The surface this nanobody covers is a patchwork of charged and greasy side chains. On one side, a proline-containing loop leads into a helix that presents an aspartate. On the other, a second helix mixes acidic residues with a phenylalanine and a leucine, and nearby strand residues round out the site. It belongs to a gamma-butyrobetaine hydroxylase-like N-terminal domain-containing protein from a Poribacteria bacterium.

Target sequence: MNEYQPVEIRRLSNSLFIQWKDGIESECTYRILRQNCPCARCDALRIEKNPLQILPSEEYWEELQIVNIQKVGKYAIRIQWSDGHKTGIYTYDFLRELIEL

Starting nanobody, 120 residues: QLQLQESGPGLVKPSETLSLTCTVSGGIIMSGAYFWSWIRQPPGKGLEWIGHIDLIGFQNYNPSLKNRVTISVDTSKNQFSLKLSSVTAADTAVYYCARTKRLTREIDSRGQGTLVTVSS

Backbone model:
């Protein structure tokens, strides 16, 4: 069973900090969170792997911020990004796995 | 220990709908770190990804099949299902359900597979 429950979630300058109930602390950059957005649209883009796709600039990544975080039930958060993207629902077990990369 | 088991008819008539169910035991579908996936292997060919669905119900499909395929999840029964409409002989294959890691797309666990033959 998933025991990954956050006790604290904090936005740092370019990363998200999470303190978990089991005592582990995580930090994941906004770039990694956004690149791995779990929504269906972002998943579809990764499946396509279109070589003509225009990649974001380094300036885009440097400026990317989280505008809002909303809890979704007891298992996830929805992240609203400064680029207007807001469809990603990140489950806690997925967030935990992201930091193990 | 996580186990996945395919079930459904082994013979489907042309133009009808192929319908399979995967029952998950030894774990639960309520995980966002994985996709719940259908793959198939036609005789003498390699594995073909059909599509996947996640905990939220978000789904994506192989573009070559997307107009004919639906994957659904029933968390109360710990099951997910495949429907492939308008089948032809080209859809004859061994069908597998699988749990795949969202980040790597690797198969984490797979069923034994079930042969589905499309024939009159």
């Amino acid at each position: 069973m998933n025991e990954y429950q956050p006790v604290e979630i904090r936005r740092l300058s370019n990363s998200l900090f999470i303190q978990w109930k089991d005592g582990i602390e995580s930090e994941c950059t906004y770039r990694i969170l956004r690149q791995n957005c779990p929504c269906a649209r972002c998943d579809a883009l990764r499946i396509e792997k279109n070589p003509l796709q225009i990649l974001p600039s380094e300036e885009y990544w440097e400026e990317l911020q989280i505008v809002n975080i909303q809890k979704v039930g007891k298992y996830a958060i929805r992240i609203q990004w400064s680029d207007g993207h807001k469809t990603g629902i990140y489950t806690y077990d997925f967030l935990r796995e992201l930091i193990e990369l | 220990q996580l186990q996945l088991q395919e079930s459904g008819p082994g013979l489907v008539k042309p133009s009808e709908t192929l319908s399979l169910t995967c029952t998950v035991s030894g774990g639960i579908i309520m995980s966002g770190a994985y996709f719940w996936s259908w793959i198939r292997q036609p005789p003498g060919k390699g594995l073909e990804w059909i599509g996947h669905i996640d905990l939220i119900g978000f789904q994506n499909y192989n573009p070559s099949l997307k107009n004919r395929v639906t994957i659904s999840v029933d968390t109360s029964k710990n099951q997910f299902s495949l429907k492939l409409s308008s089948v032809t002989a080209a859809d004859t294959a061994v069908y597998y359900c699988a749990r795949t890691k969202r980040l790597t797309r690797e198969i984490d666990s797979r069923g034994q597979g079930t042969l589905v033959t499309v024939s009159s």

Every structure and outcome here is a computed prediction, plausible but untested at the bench. Numbering runs sequentially along each chain and follows no antibody scheme.

At the start, the binder's CDR1 hydrogen bonds to target Asp93, CDR2 lies along the stretch from target Cys39 to Ile47, and CDR3 rests against target Pro38 and Phe94. All three loops meet target Asp43. Each variant is compared with the parent sequence, meaning the best design so far.

The first variant is F58I, in CDR2, and predicted binding after it is about the same. The binder's Phe58 rests on target Cys39 and Ala40, and isoleucine covers the same pair. The aromatic ring appears to offer nothing here that a smaller hydrophobic side chain cannot. The parent sequence stays as it is.

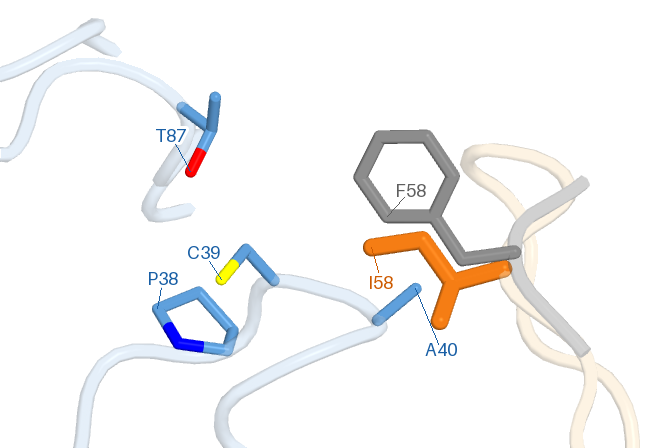
F58I, with the old side chain in gray, the new one in orange, and target Pro38, Cys39, Ala40 and Thr87 in blue. Here and below, any dashes link polar atoms that lie close in one sampled model; the description keeps to bonds found in a majority of the models.

F58N, at the same position, is predicted to outperform the parent sequence. Asparagine still sits against target Cys39 and Ala40, and it adds a hydrogen bond to the backbone of target Pro38. Neither phenylalanine nor isoleucine can do that with its side chain, so the gain plausibly comes from giving the loop's backbone a polar partner. F58N is carried forward.

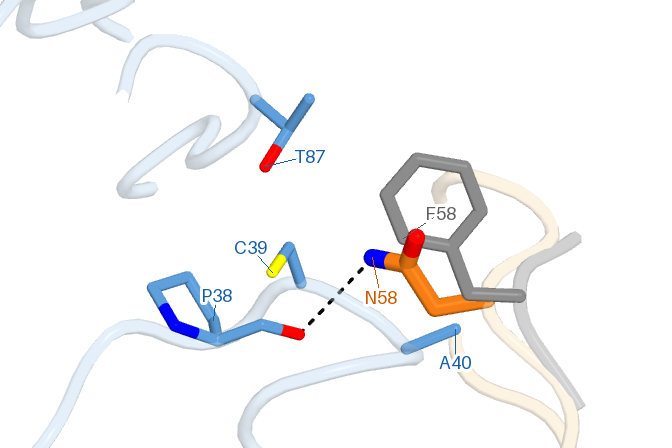
F58N beside target Pro38, Cys39, Ala40 and Thr87.

With S31N/H52L in place, modelled binding falls sharply. In the parent sequence, binder Ser31 hydrogen bonds to target Asp93 and binder His52 to target Asp43. The variant cannot be placed reliably on the target, so its contacts are unknown. Leucine has no side-chain donor for a carboxylate, and asparagine is longer than serine, so either mutation could be responsible.

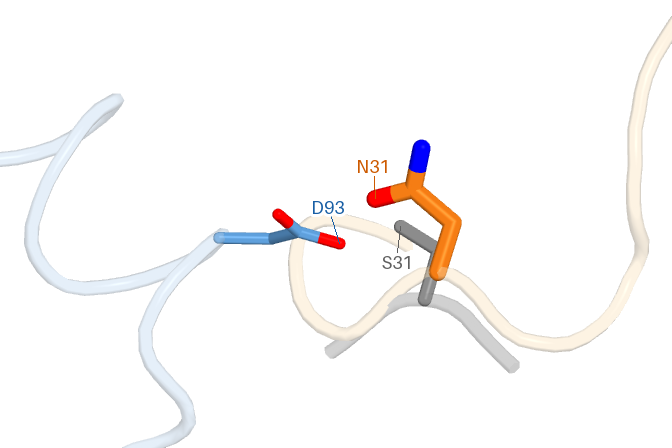
S31N beside target Asp93.

M30L/L103V seems to hurt predicted binding. Binder position 30 has no consistent contact with either side chain. In CDR3, Leu103 spans target Phe94, Glu97 and Leu98, whereas the shorter valine reaches only Phe94. Reduced coverage of that helix is the likelier cause, although the two mutations are not tested apart.

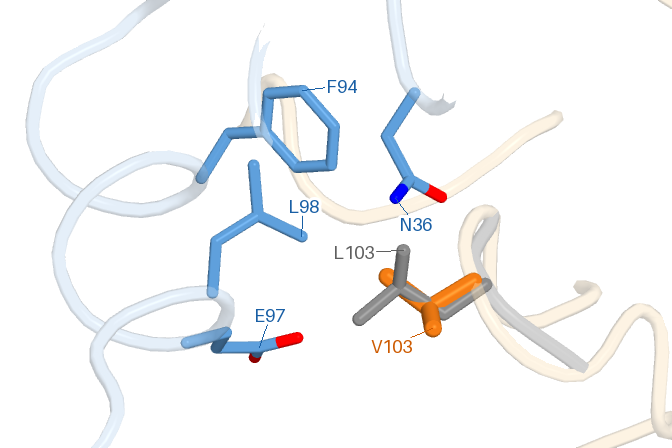
L103V beside target Asn36, Phe94, Glu97 and Leu98.

Between R102T and the parent sequence, the computed advantage goes to the parent by a wide margin. The binder's Arg102 lies across target Pro38 and Phe94 and hydrogen bonds to the Pro38 backbone. With threonine, no dependable binding arrangement emerges. A short side chain that branches beside its own backbone probably cannot reach far enough to do either job.

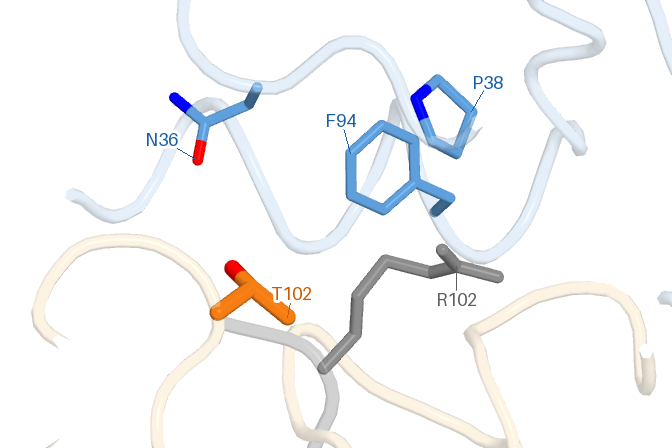
R102T beside target Asn36, Pro38 and Phe94.

Binding after R102M is expected to be weaker. Methionine keeps the contact with target Phe94 but gives up both the packing and the hydrogen bond at Pro38. The effect spreads to CDR1: binder Ser31 and Gly32 lose their hydrogen bonds to target Asp93, the Gly32 backbone bonds to target Thr91 instead, and binder Ala33 settles against Asp93. A long, flexible side chain seems to replace part of arginine's contribution, which would explain a milder loss than with threonine.

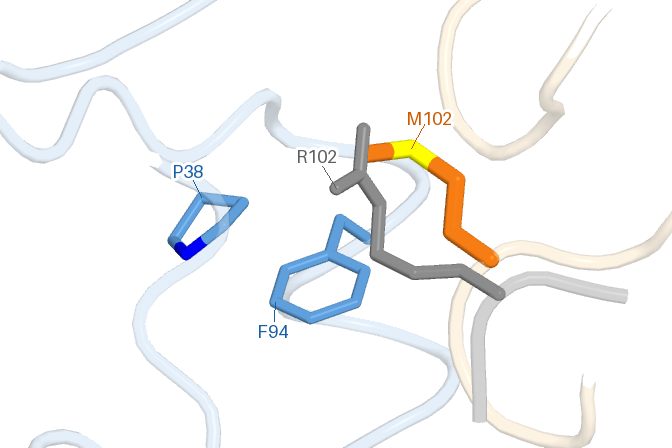
R102M beside target Pro38 and Phe94.

The pair L55Q/R105L is predicted to underperform the parent sequence badly, and its position on the target is uncertain. Binder Leu55 only grazes target Tyr75 and Thr91 in the parent, while binder Arg105 forms a salt bridge with target Asp43. Arg105 also sits near the like charge of target Arg46, but leucine would remove the attraction along with that repulsion. The lost salt bridge is a reasonable suspect, though a polar glutamine at 55 may contribute.

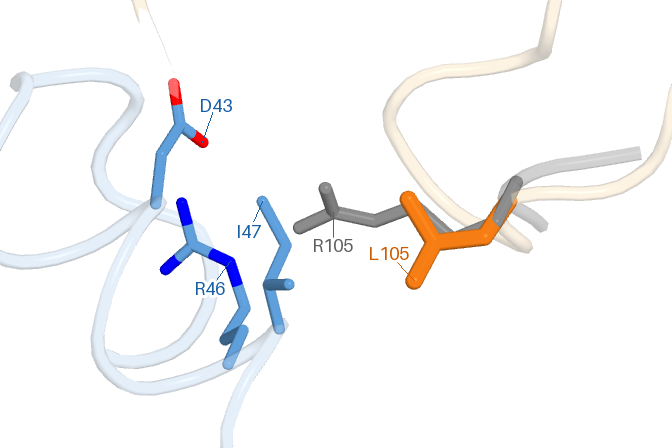
R105L beside target Asp43, Arg46 and Ile47.

With D54K in CDR2, computed binding drops steeply, and no convincing complex forms. The binder's Asp54 makes only glancing contact with target Pro38, so direct contacts do not explain the loss. Reversing the charge and lengthening the side chain may disturb the neighbouring binder loops.

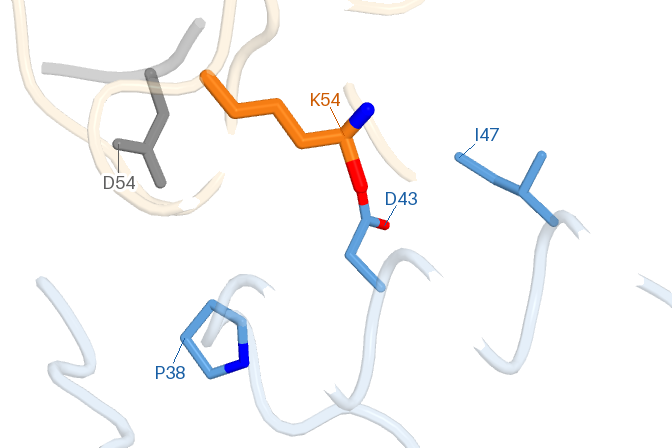
D54K beside target Pro38, Asp43 and Ile47.

G32L appears to do serious harm to predicted binding. The binder's Gly32 hydrogen bonds to target Asp93 through its backbone, and the leucine variant finds no settled position on the target. Glycine lets a backbone approach closely and adopt angles that other residues resist. Leucine probably takes away the room, the flexibility or both.

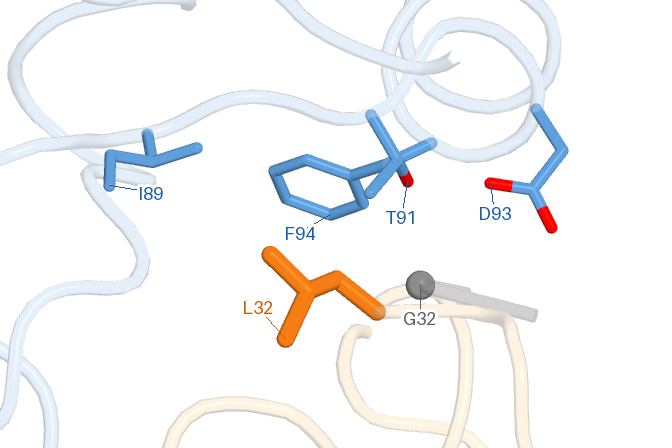
G32L beside target Ile89, Thr91, Asp93 and Phe94.

Set G32N/N60G against the parent sequence, and the prediction strongly favors the parent. Besides altering Gly32, this variant strips the side chain from binder Asn60, which hydrogen bonds to target Asp43 and the Ala40 backbone while touching Ala44 and Ile47. There is no trustworthy structure to inspect, but crowding in CDR1 and a gap in CDR2 could both contribute.

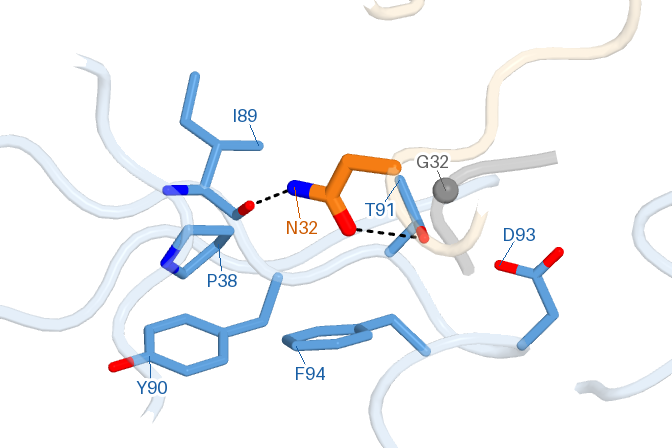
G32N beside target residues including Thr91, Asp93 and Phe94.

Modelled binding after Q59A/N60D is much weaker, with no reliable placement of the nanobody. Binder Gln59 only brushes target Ala40, so suspicion falls mainly on position 60. Aspartate has nearly the shape of asparagine, but it loses the amide's hydrogen bond donor and would put a negative charge beside target Asp43. That is an inference, since both residues change together.

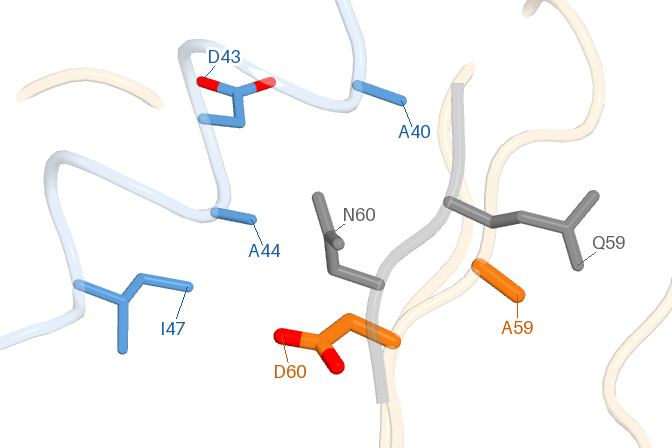
Q59A/N60D beside target Ala40, Asp43, Ala44 and Ile47.

L55F, in CDR2, is computed to outperform the parent sequence. Where leucine hardly reaches target Tyr75 and Thr91, phenylalanine packs against both. The neighbouring binder Ile56 gives up its own contact with Tyr75, apparently an affordable trade. A broad, flat ring probably fills the space over these strand residues better. L55F joins F58N in the parent sequence.

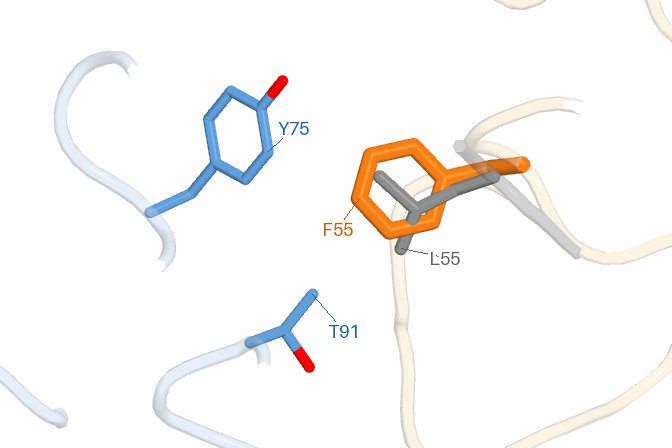
L55F beside target Tyr75 and Thr91.

With R102I in place, predicted binding falls a long way. Isoleucine touches target Phe94 but loses arginine's interactions with Pro38. Binder Ser31 also loses its hydrogen bond to target Asp93, while the binder's Gly32 backbone gains one to target Thr91. These contacts resemble methionine's and do not explain the larger penalty. Isoleucine and threonine both branch at the beta carbon, which suggests that this shape suits the position poorly.

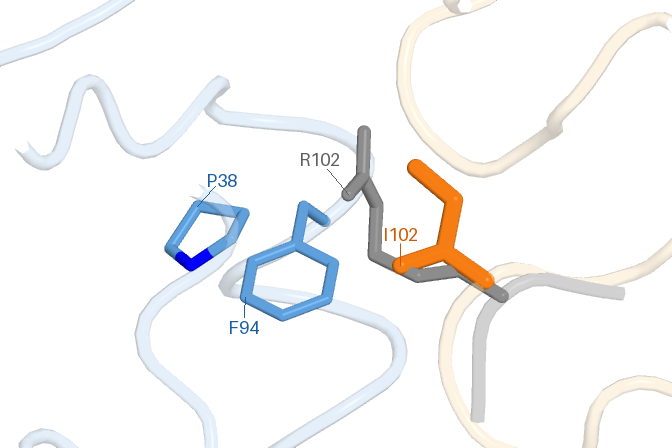
R102I beside target Pro38 and Phe94.

G32R/L103K looks very damaging to computed binding, and the resulting complex is too uncertain to interpret. Arginine adds a large side chain where the binder's backbone meets target Asp93. Lysine at 103 could in principle pair with target Glu97, but it also brings a charge to the greasy Phe94 and Leu98 that leucine covers. Since replacing Gly32 can be costly alone, this variant says little about the lysine.

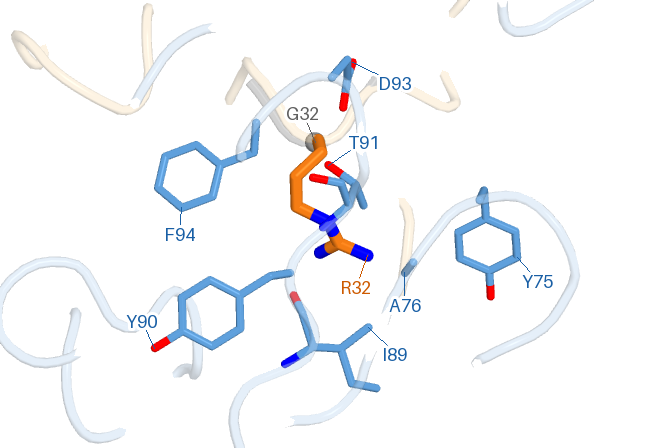
G32R, laid onto the earlier design's pose, beside target residues including Tyr75, Thr91, Asp93 and Phe94.

For G32Y/H52Y versus the parent sequence, the predicted advantage lies heavily with the parent. These mutations put bulky rings at two hydrogen bonding sites, binder Gly32 at target Asp93 and binder His52 at target Asp43, and no clear binding mode remains. Tyrosine can donate a hydrogen bond, but its hydroxyl sits farther out than histidine's nitrogens. Crowding at either site is plausible.

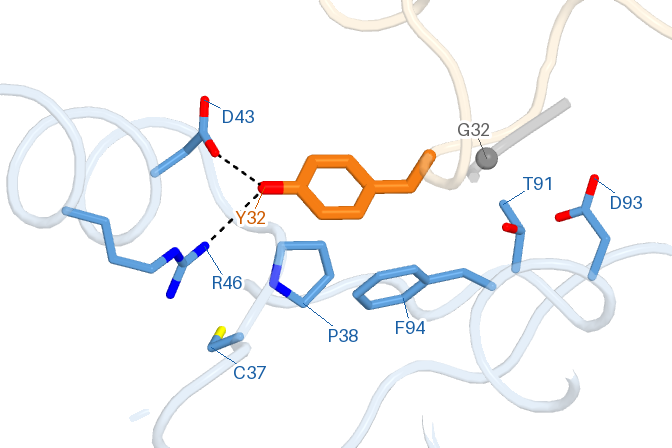
G32Y beside target residues including Pro38, Asp43, Asp93 and Phe94.

Binding after I56V/N58F is predicted to be far weaker, without a dependable bound structure. Valine shortens the binder side chain that rests on target Ile89, and phenylalanine undoes the earlier mutation beside target Cys39 and Ala40. Some loss from that reversal is expected. Still, the starting design has a defined interface with Phe58, so the valine, or the combination with Phe55, may add to the cost.

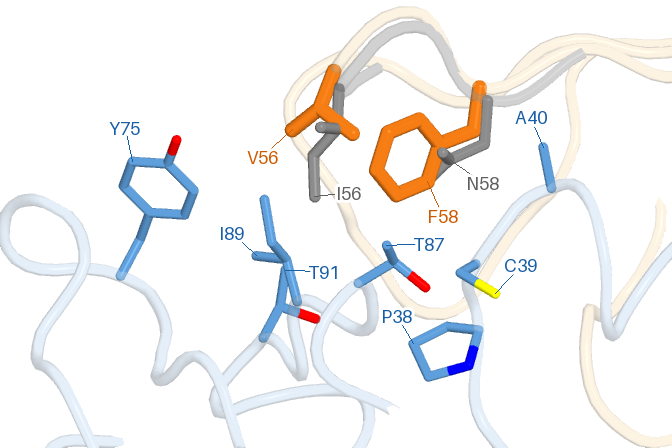
I56V/N58F beside target residues including Cys39, Ala40, Tyr75 and Ile89.

A33V/R102K outperforms the parent sequence in the prediction. Binder Ala33 only skims target Thr91, Asp93, Phe94 and Glu97, whereas valine packs against Asp93, Phe94 and Glu97. Lysine at 102 keeps the Phe94 contact and loses those with Pro38, yet unlike methionine it retains a positive charge near the acidic helix. One reading is that valine fills spare room while lysine stands in adequately for arginine, but neither is tested alone. Both are carried forward.

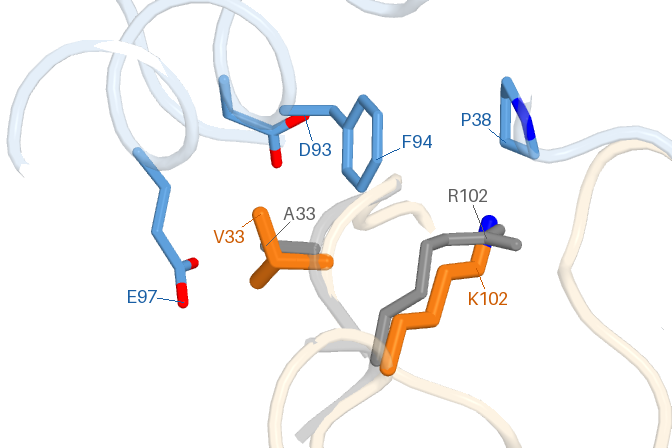
A33V/R102K beside target Pro38, Asp93, Phe94 and Glu97.

With G32A/F35I in place, expected binding falls sharply, and the nanobody has no well-defined seat on the target. Alanine adds just a methyl group where binder Gly32 meets target Asp93, while isoleucine replaces the binder's Phe35 ring against target Asp43. Even a methyl may be too much at 32, but the lost ring could also account for the result.

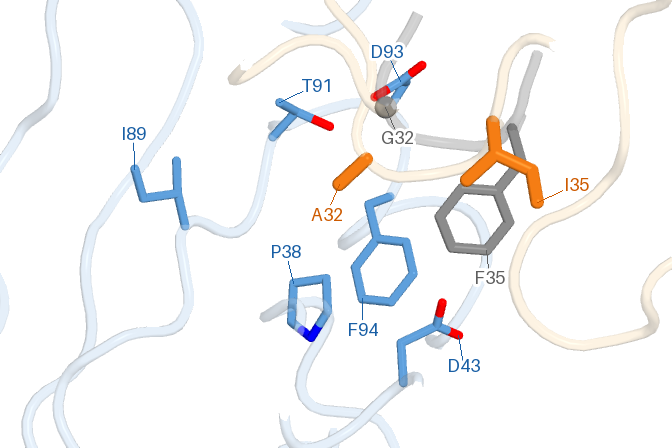
G32A/F35I beside target residues including Pro38, Asp43, Asp93 and Phe94.

The best design overall carries A33V/L55F/F58N/R102K. It is predicted to bind far better than the start, and its interface is modelled with confidence.

Final sequence: QLQLQESGPGLVKPSETLSLTCTVSGGIIMSGVYFWSWIRQPPGKGLEWIGHIDFIGNQNYNPSLKNRVTISVDTSKNQFSLKLSSVTAADTAVYYCARTKKLTREIDSRGQGTLVTVSS

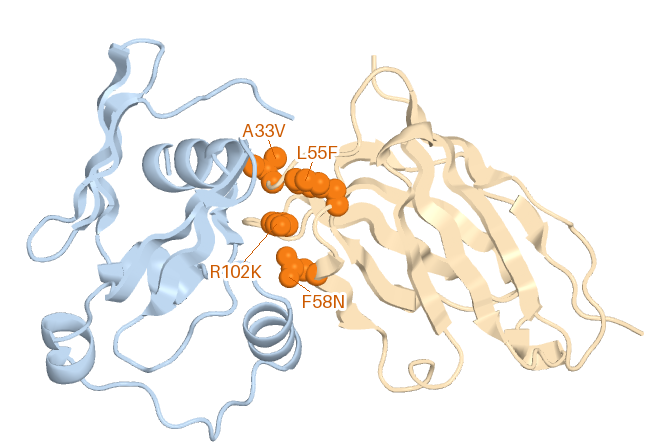
The whole final complex, with the target in pale blue, the binder in pale orange and the side chains that differ from the start as orange spheres.

The predictions favor a binder that satisfies two target aspartates. Asp43 takes hydrogen bonds from binder His52 and Asn60 and a salt bridge from Arg105, with Phe35 packed alongside. Asp93 takes hydrogen bonds from binder Ser31 and the backbone of Gly32. Among these binder residues, only Gly32 is tested alone, so the case for the others rests on their contacts and on paired mutations. At binder position 58, a small amide is favored over a hydrophobic side chain, although its hydrogen bond varies between models, reaching the target backbone at Pro38 at first and at Ala40 in the final design.

Around those polar contacts, the predictions favor fuller packing: an aromatic ring at binder position 55 over target Tyr75 and Thr91, isoleucine at 56 on target Ile89, and leucine at 103 across target Phe94 and Leu98. They also favor valine at 33 together with a long, unbranched, positive side chain at 102, both against target Phe94. They argue against adding a side chain at binder position 32, putting lysine at 54, using neutral and especially beta-branched residues at 102, or removing the hydrogen bond donors and positive charge that surround target Asp43.